Client: An isoleucine in a target loop touches both helices of my minibinder. The target is ribosome-binding factor A from Chloroflexota: MVTRRQKRVSELIRQEIGDLLERKVADPRLHLVTVTEVEISPDLRHARVYVSLIGSQEERQRALESLRHATGFFRHELASRLTLRYVPDLTFYLDDSLERGERIGRLLEEIQRARAQPPESGSQGGNE

My starting binder is: SEAERQARILELARQTKKVHTQILGKHKEYMALGGKSKELARQIMELFLEHARLKRQFLAVVAQ

Predicted complex (target, then binder):
């Protein structure tokens, strides 16, 4: 059973990790990662952080690895942002809900195959 | 300038994640309706295509 305090702390952690992914991470590809859910233990010492990334299976796995290696960074930043007495241990998991949908999964695979083709060289994110 | 490049990276990431969030919301709605809405499936496909365009632009700026 999830208490009201667990729900509040989980939502706070979700928001703060989302902000860190948007603004503070060194790996620019992690800016594209979205936190979908946080589950915190009843004692508030362990948090499971579920993340989503639209991309190839390789891209999603590399992002998960990067998050795992950056756990210390996230815990350090949470310590300065939260008023909690204990900073929970964090474990990151992929949220694969989009990939598990039968029709949507096929569509996602087609888009990713098309993206893997070399794009026309005239398309660039230049200085504007 | 490097500052302008970094600002562009962050803006493209923001736009890409906004579309990602729309996809997650539409997909949740689609599944709640039993995965049968052709209109929601079409909207989700269009959002995936837009996400792919933005991500391509993002990666191009990152590679500069």

Consultant: That is I54, flanked by the target's L32 on one side and L98 and I104 on the other. Every structure and binding outcome here is a computational prediction, with nothing measured.

Client: What does K55Y do, in the binder's second helix?

Consultant: Predicted binding is reduced. The lysine packs against target L32, hydrogen-bonds to the I54 backbone and forms a salt bridge with E59. Tyrosine cannot supply that charge, though the variant's placement is too uncertain to describe new contacts.

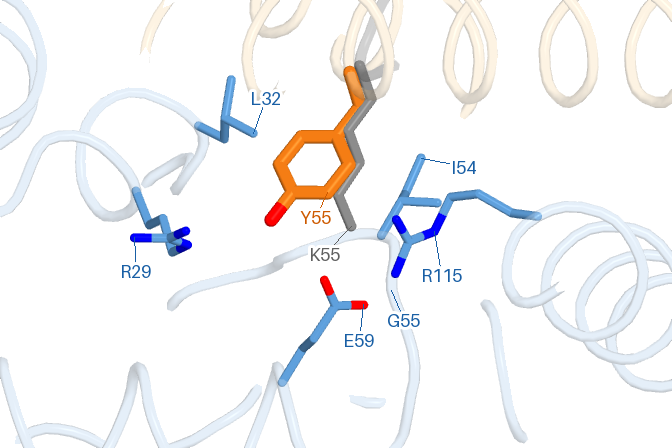
K55Y laid onto the parent's pose near target L32, I54 and E59, with the old side chain gray, the new orange and target residues blue. Each close-up shows one of several predicted models, with close polar atoms joined by dashes; the discussion ignores those that don't recur across predictions.

Client: And Y30F, in the first helix?

Consultant: It is predicted to stabilize the complex and becomes the parent sequence. Tyrosine hydrogen-bonds to target R103 and touches I104. Phenylalanine gives up that bond but lies against R103, I104 and L107, while binder A41 also reaches L107. This patch seems to favor nonpolar packing over a hydroxyl.

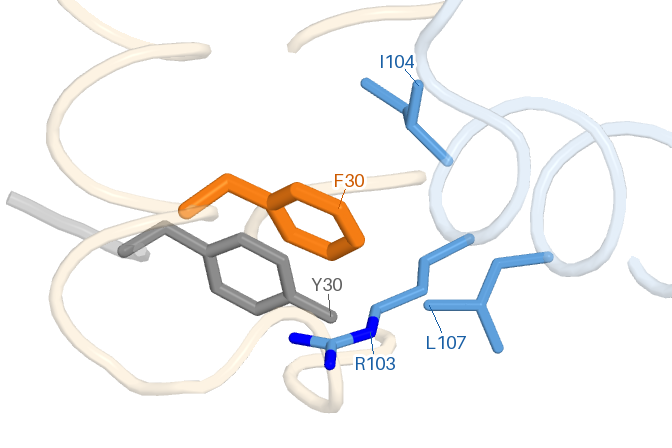
Y30F beside target R103, I104 and L107.

Client: How does F48T fare, in the second helix?

Consultant: It scores far below the parent sequence. The ring rests on target I54, whereas threonine makes no lasting contact, and binder F30 loses R103. A small polar group probably leaves this hydrophobic spot unfilled.

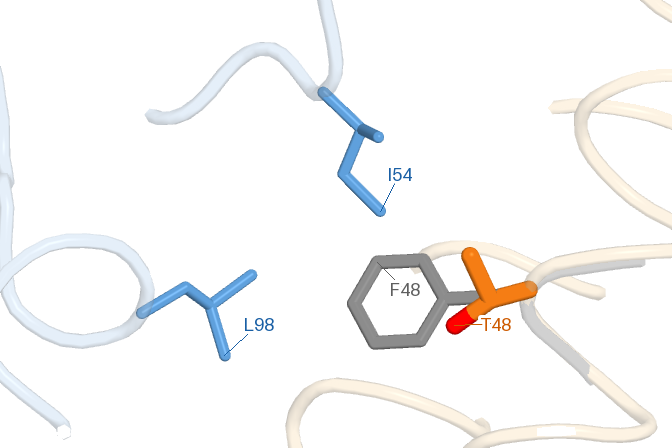
F48T with target I54 and L98.

Client: What about F48E?

Consultant: That is expected to hurt. Glutamate also loses I54. Binder K38 gains target I111 as M45 leaves it, and binder K36 approaches the similarly charged R103. Both replacements suggest position 48 needs nonpolar bulk.

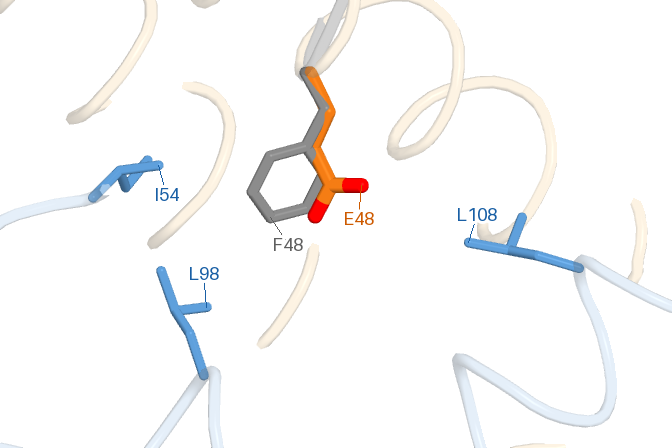
F48E with target I54, L98 and L108.

Client: Further along that helix, F58L?

Consultant: Predicted binding is sharply reduced. Phenylalanine covers target P28 and L32, and with leucine no reliable arrangement emerges. Hydrophobicity alone may be insufficient without the broad, flat ring.

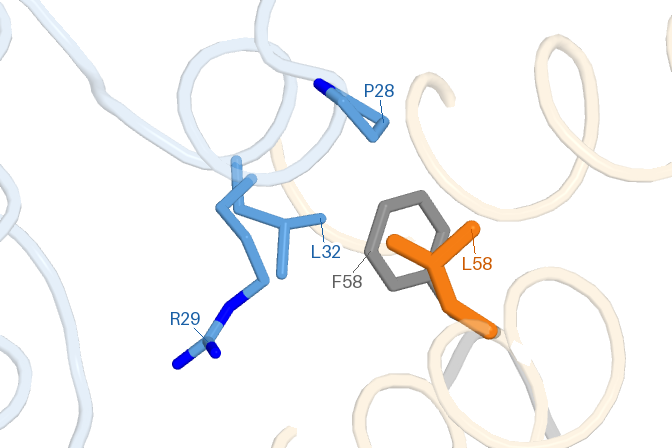
F58L laid onto the parent's pose near target P28, R29 and L32.

Client: What happens with L24Y, in the first helix?

Consultant: It is predicted to destabilize the complex greatly. Leucine sits against target L98, while tyrosine only grazes D95, S97 and L98. Binder K17 loses its hydrogen bond to the V33 backbone, F30 loses R103 and A41 loses L107, suggesting the ring fits poorly.

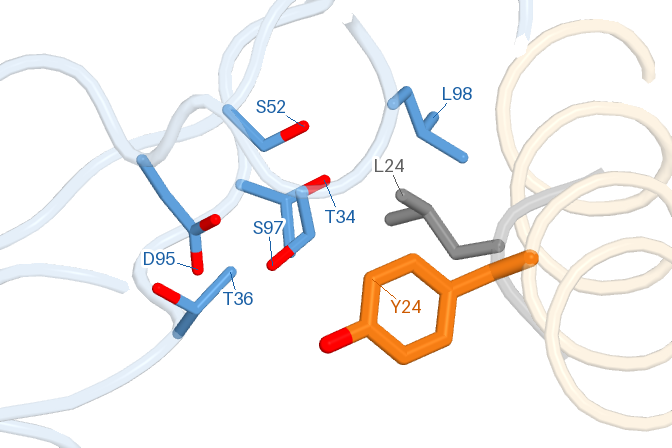
L24Y with target T34, T36, D95, S97 and L98.

Client: And M45A, in the second helix?

Consultant: This round scores below the parent sequence. Methionine spans target L108, I111 and Q112, but alanine just brushes L108. Binder F30 and A41 also lose R103 and L107, respectively. Length apparently matters for reaching this target helix.

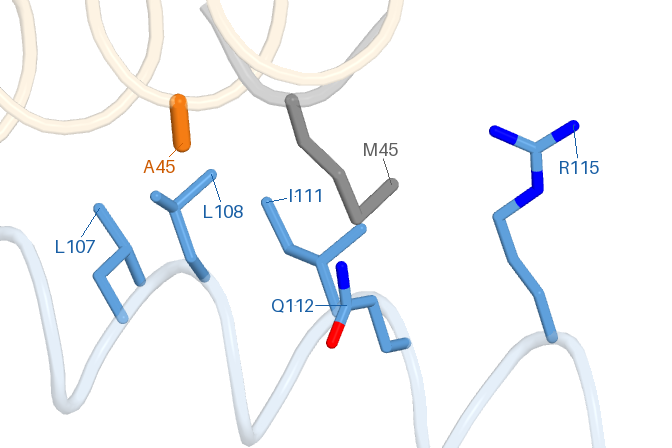
M45A with target L108, I111 and Q112.

Client: What does I23M do, in the first helix?

Consultant: It is expected to hurt. Isoleucine bridges target I54 and L98. Methionine meets S97 and L98 instead, the binder shifts, and its M45 leaves I111. The branched shape may hold that bridge better than a flexible chain.

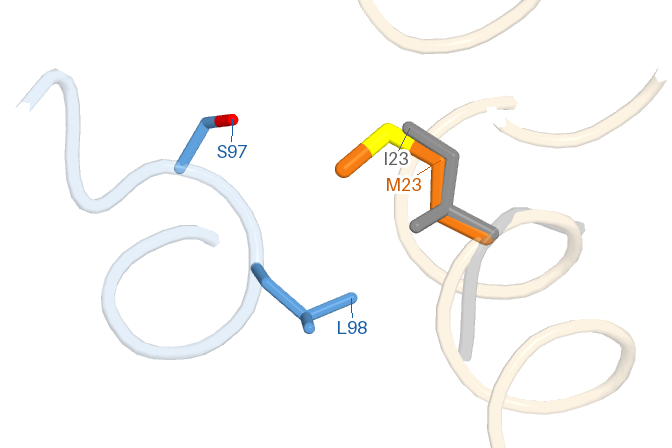
I23M near target S97 and L98, with the old binder laid onto the new pose.

Client: One turn earlier, H20N?

Consultant: Predicted binding is reduced. Histidine hydrogen-bonds to target T34 and S52 and packs along S52, L53 and I54. Asparagine retains only the S52 bond and the I54 contact, and the target's V33, L107 and I111 lose binder contacts too. The ring seems to combine polar reach with packing.

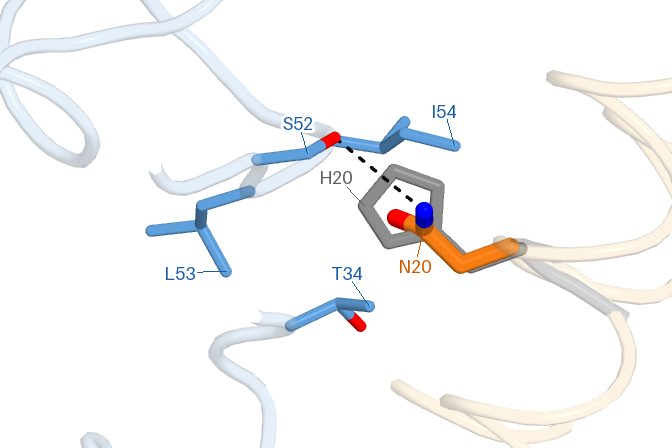
H20N near target T34, S52, L53 and I54, with the old binder laid onto the new pose.

Client: How about A13Q, in the same helix?

Consultant: Predicted binding is essentially unchanged, so the parent sequence stays. Either residue touches target H31. Binder L10, A41 and M45 lose contacts with H31, L107 and I111, respectively, at no evident net cost.

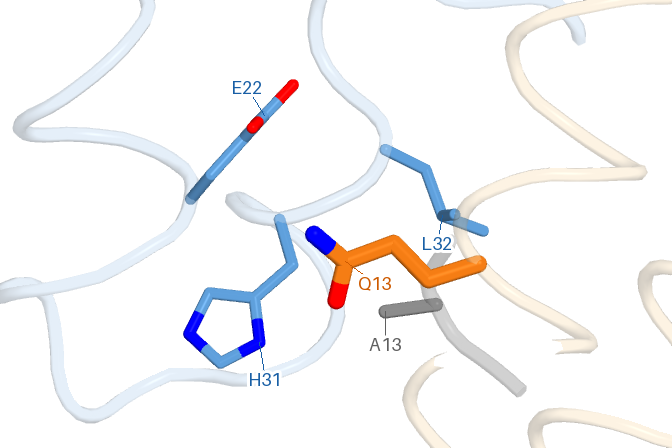
A13Q with target E22, H31 and L32.

Client: And E46K, in the second helix?

Consultant: It scores far below the parent sequence. Glutamate forms a salt bridge with target R115, whereas lysine finds no consistent partner and the binder docks differently. Reversing the charge plausibly turns attraction into repulsion.

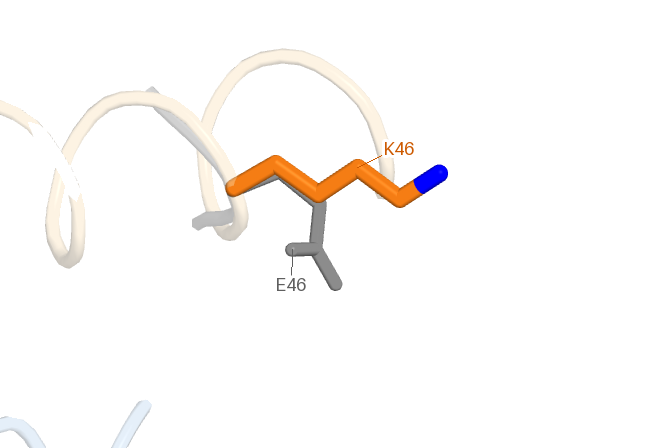
E46K with the old binder laid onto the new pose and no target residue close enough to draw.

Client: What of I9A, early in the first helix?

Consultant: That is predicted to destabilize the complex. Isoleucine only skims target P28 and H31, alanine loses both, and binder K17 loses its bond to V33. Such light contacts do not fully explain the result.

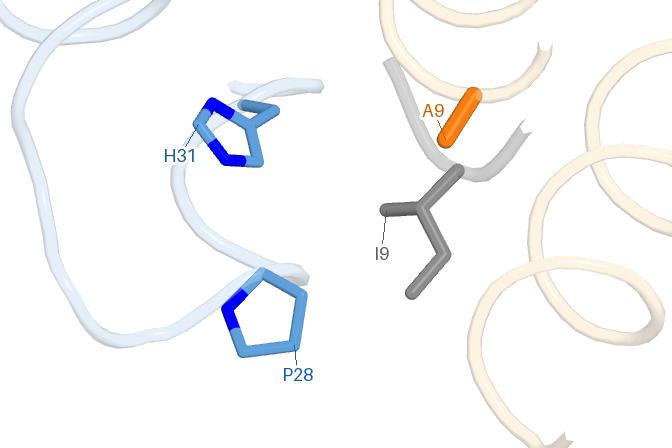
I9A with target P28 and H31.

Client: And L59A, late in the second helix?

Consultant: It is expected to hurt. Leucine leans on target R29, and alanine falls short. Arginine's long hydrocarbon stem probably offers useful packing surface.

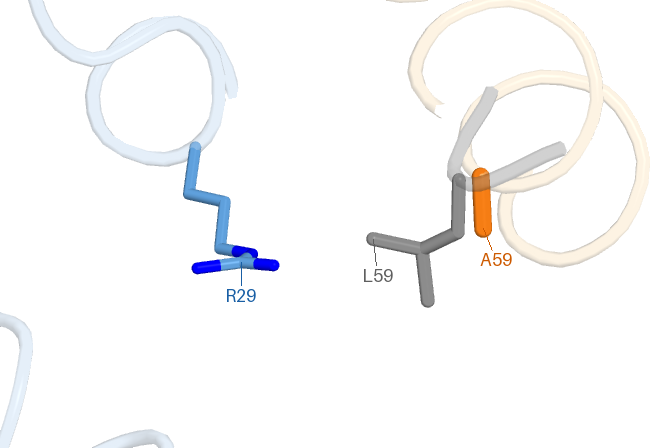
L59A with target R29.

Client: Back at position 30, what does F30I do?

Consultant: Predicted binding is greatly reduced. The ring lies across target R103, I104 and L107, while the isoleucine variant has no dependable placement. Since tyrosine also makes contacts here, an aromatic shape looks important.

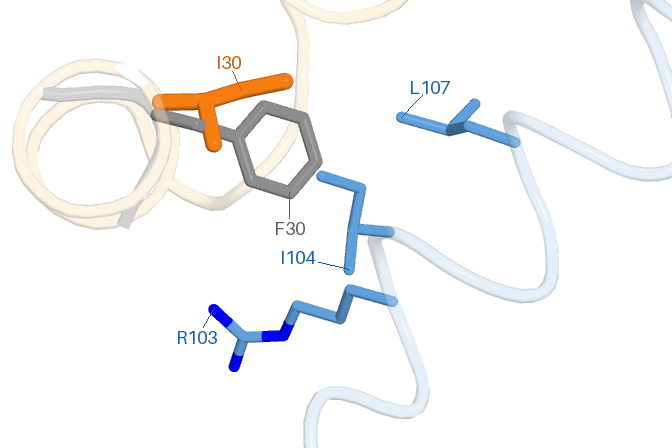
F30I laid onto the parent's pose near target R103, I104 and L107.

Client: One turn before that, H27N?

Consultant: The variant scores far below the parent sequence. Histidine packs against target L98 and I104. Asparagine instead hydrogen-bonds to the G55 backbone in a different binding arrangement, so the ring may help seat the helix.

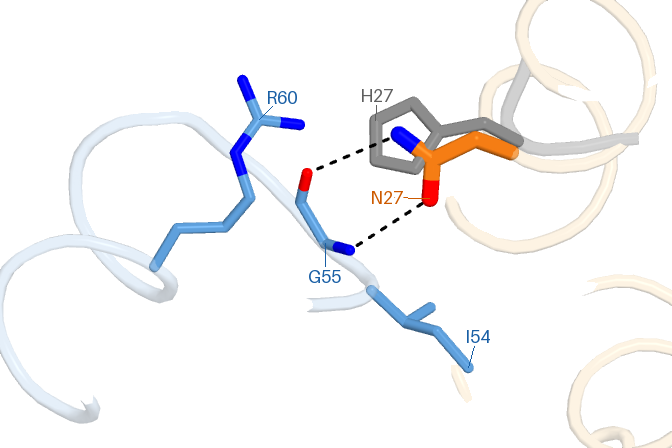
H27N near target I54, G55 and R60, with the old binder laid onto the new pose.

Client: What about L24R?

Consultant: It is expected to hurt. Arginine trades the target L98 contact for T36 and a salt bridge with D95, and binder K17 again loses its bond to V33. As with tyrosine, the longer, more polar side chain seems a poor exchange for compact packing.

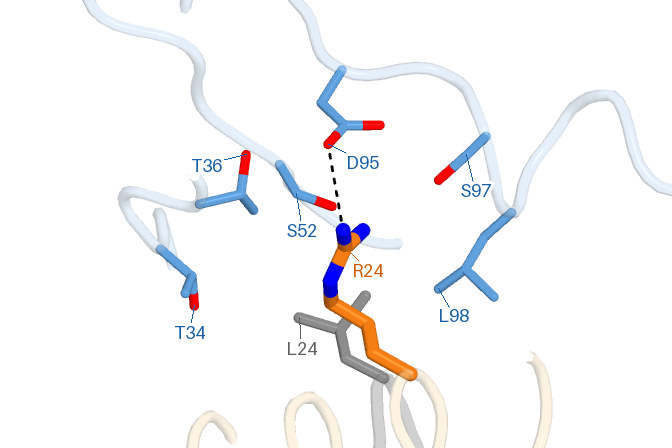
L24R with target T36, D95 and L98.

Client: And A52Q, in the second helix?

Consultant: Predicted binding is improved, and the parent sequence now carries Y30F+A52Q. Alanine has no persistent target contact, while glutamine lightly touches Q112 and binder F30 loses R103. The added reach may help, but these contacts leave the gain largely unexplained.

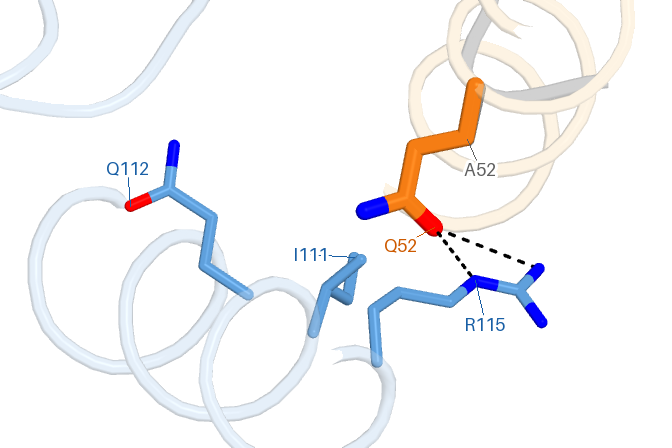
A52Q near target I111, Q112 and R115, with the old binder laid onto the new pose.

Client: How does K55Y fare on this parent sequence?

Consultant: It is predicted to destabilize the complex severely. Tyrosine packs against target L32 and E59 and hydrogen-bonds to E59, but lysine's salt bridge and I54 backbone bond are gone. Both rounds with this substitution point to the value of a flexible, positive side chain.

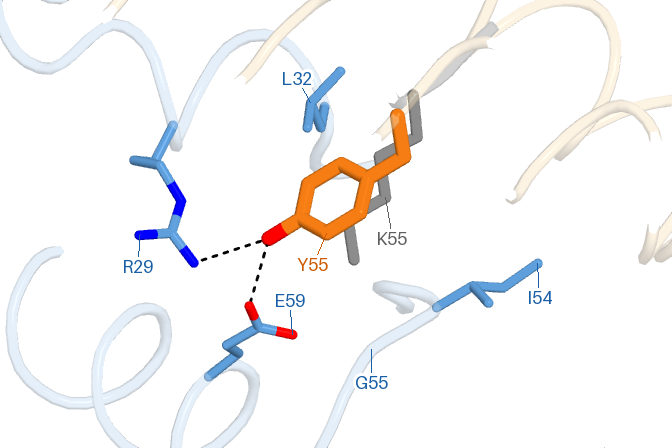
K55Y with target L32, I54 and E59.

Client: Which design comes out best?

Consultant: Y30F+A52Q scores far above the start, with a confidently predicted interface. Its sequence is: SEAERQARILELARQTKKVHTQILGKHKEFMALGGKSKELARQIMELFLEHQRLKRQFLAVVAQ

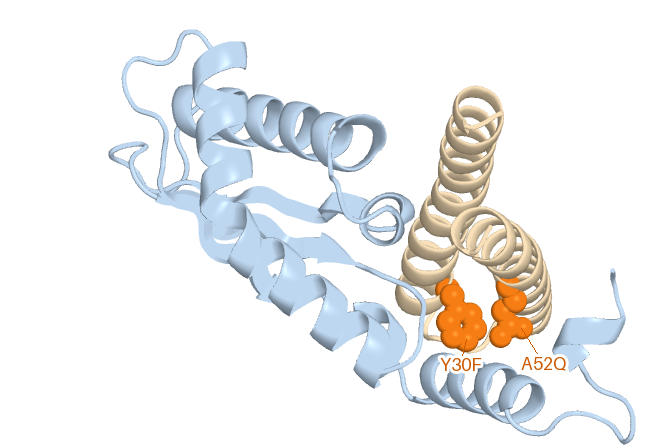
The final complex, with the target pale blue, the binder pale orange and the substituted side chains as orange spheres.

Client: So what does this target want from a binder?

Consultant: The predictions favor broad nonpolar coverage with a few polar anchors. That means aromatic rings at binder F30 against target I104, F48 against I54, and F58 against P28 and L32. Compact I23 and L24 suit target L98, while I9, M45 and L59 do better than alanine.

They also favor histidines at binder positions 20 and 27, K55 facing target E59 and the I54 backbone, and E46, probably for its charge near R115. Glutamine is preferred over alanine at 52 and tolerated at 13. Avoid shrinking the rings, reversing the charge at 46, or trading snug packing for an isolated polar bond.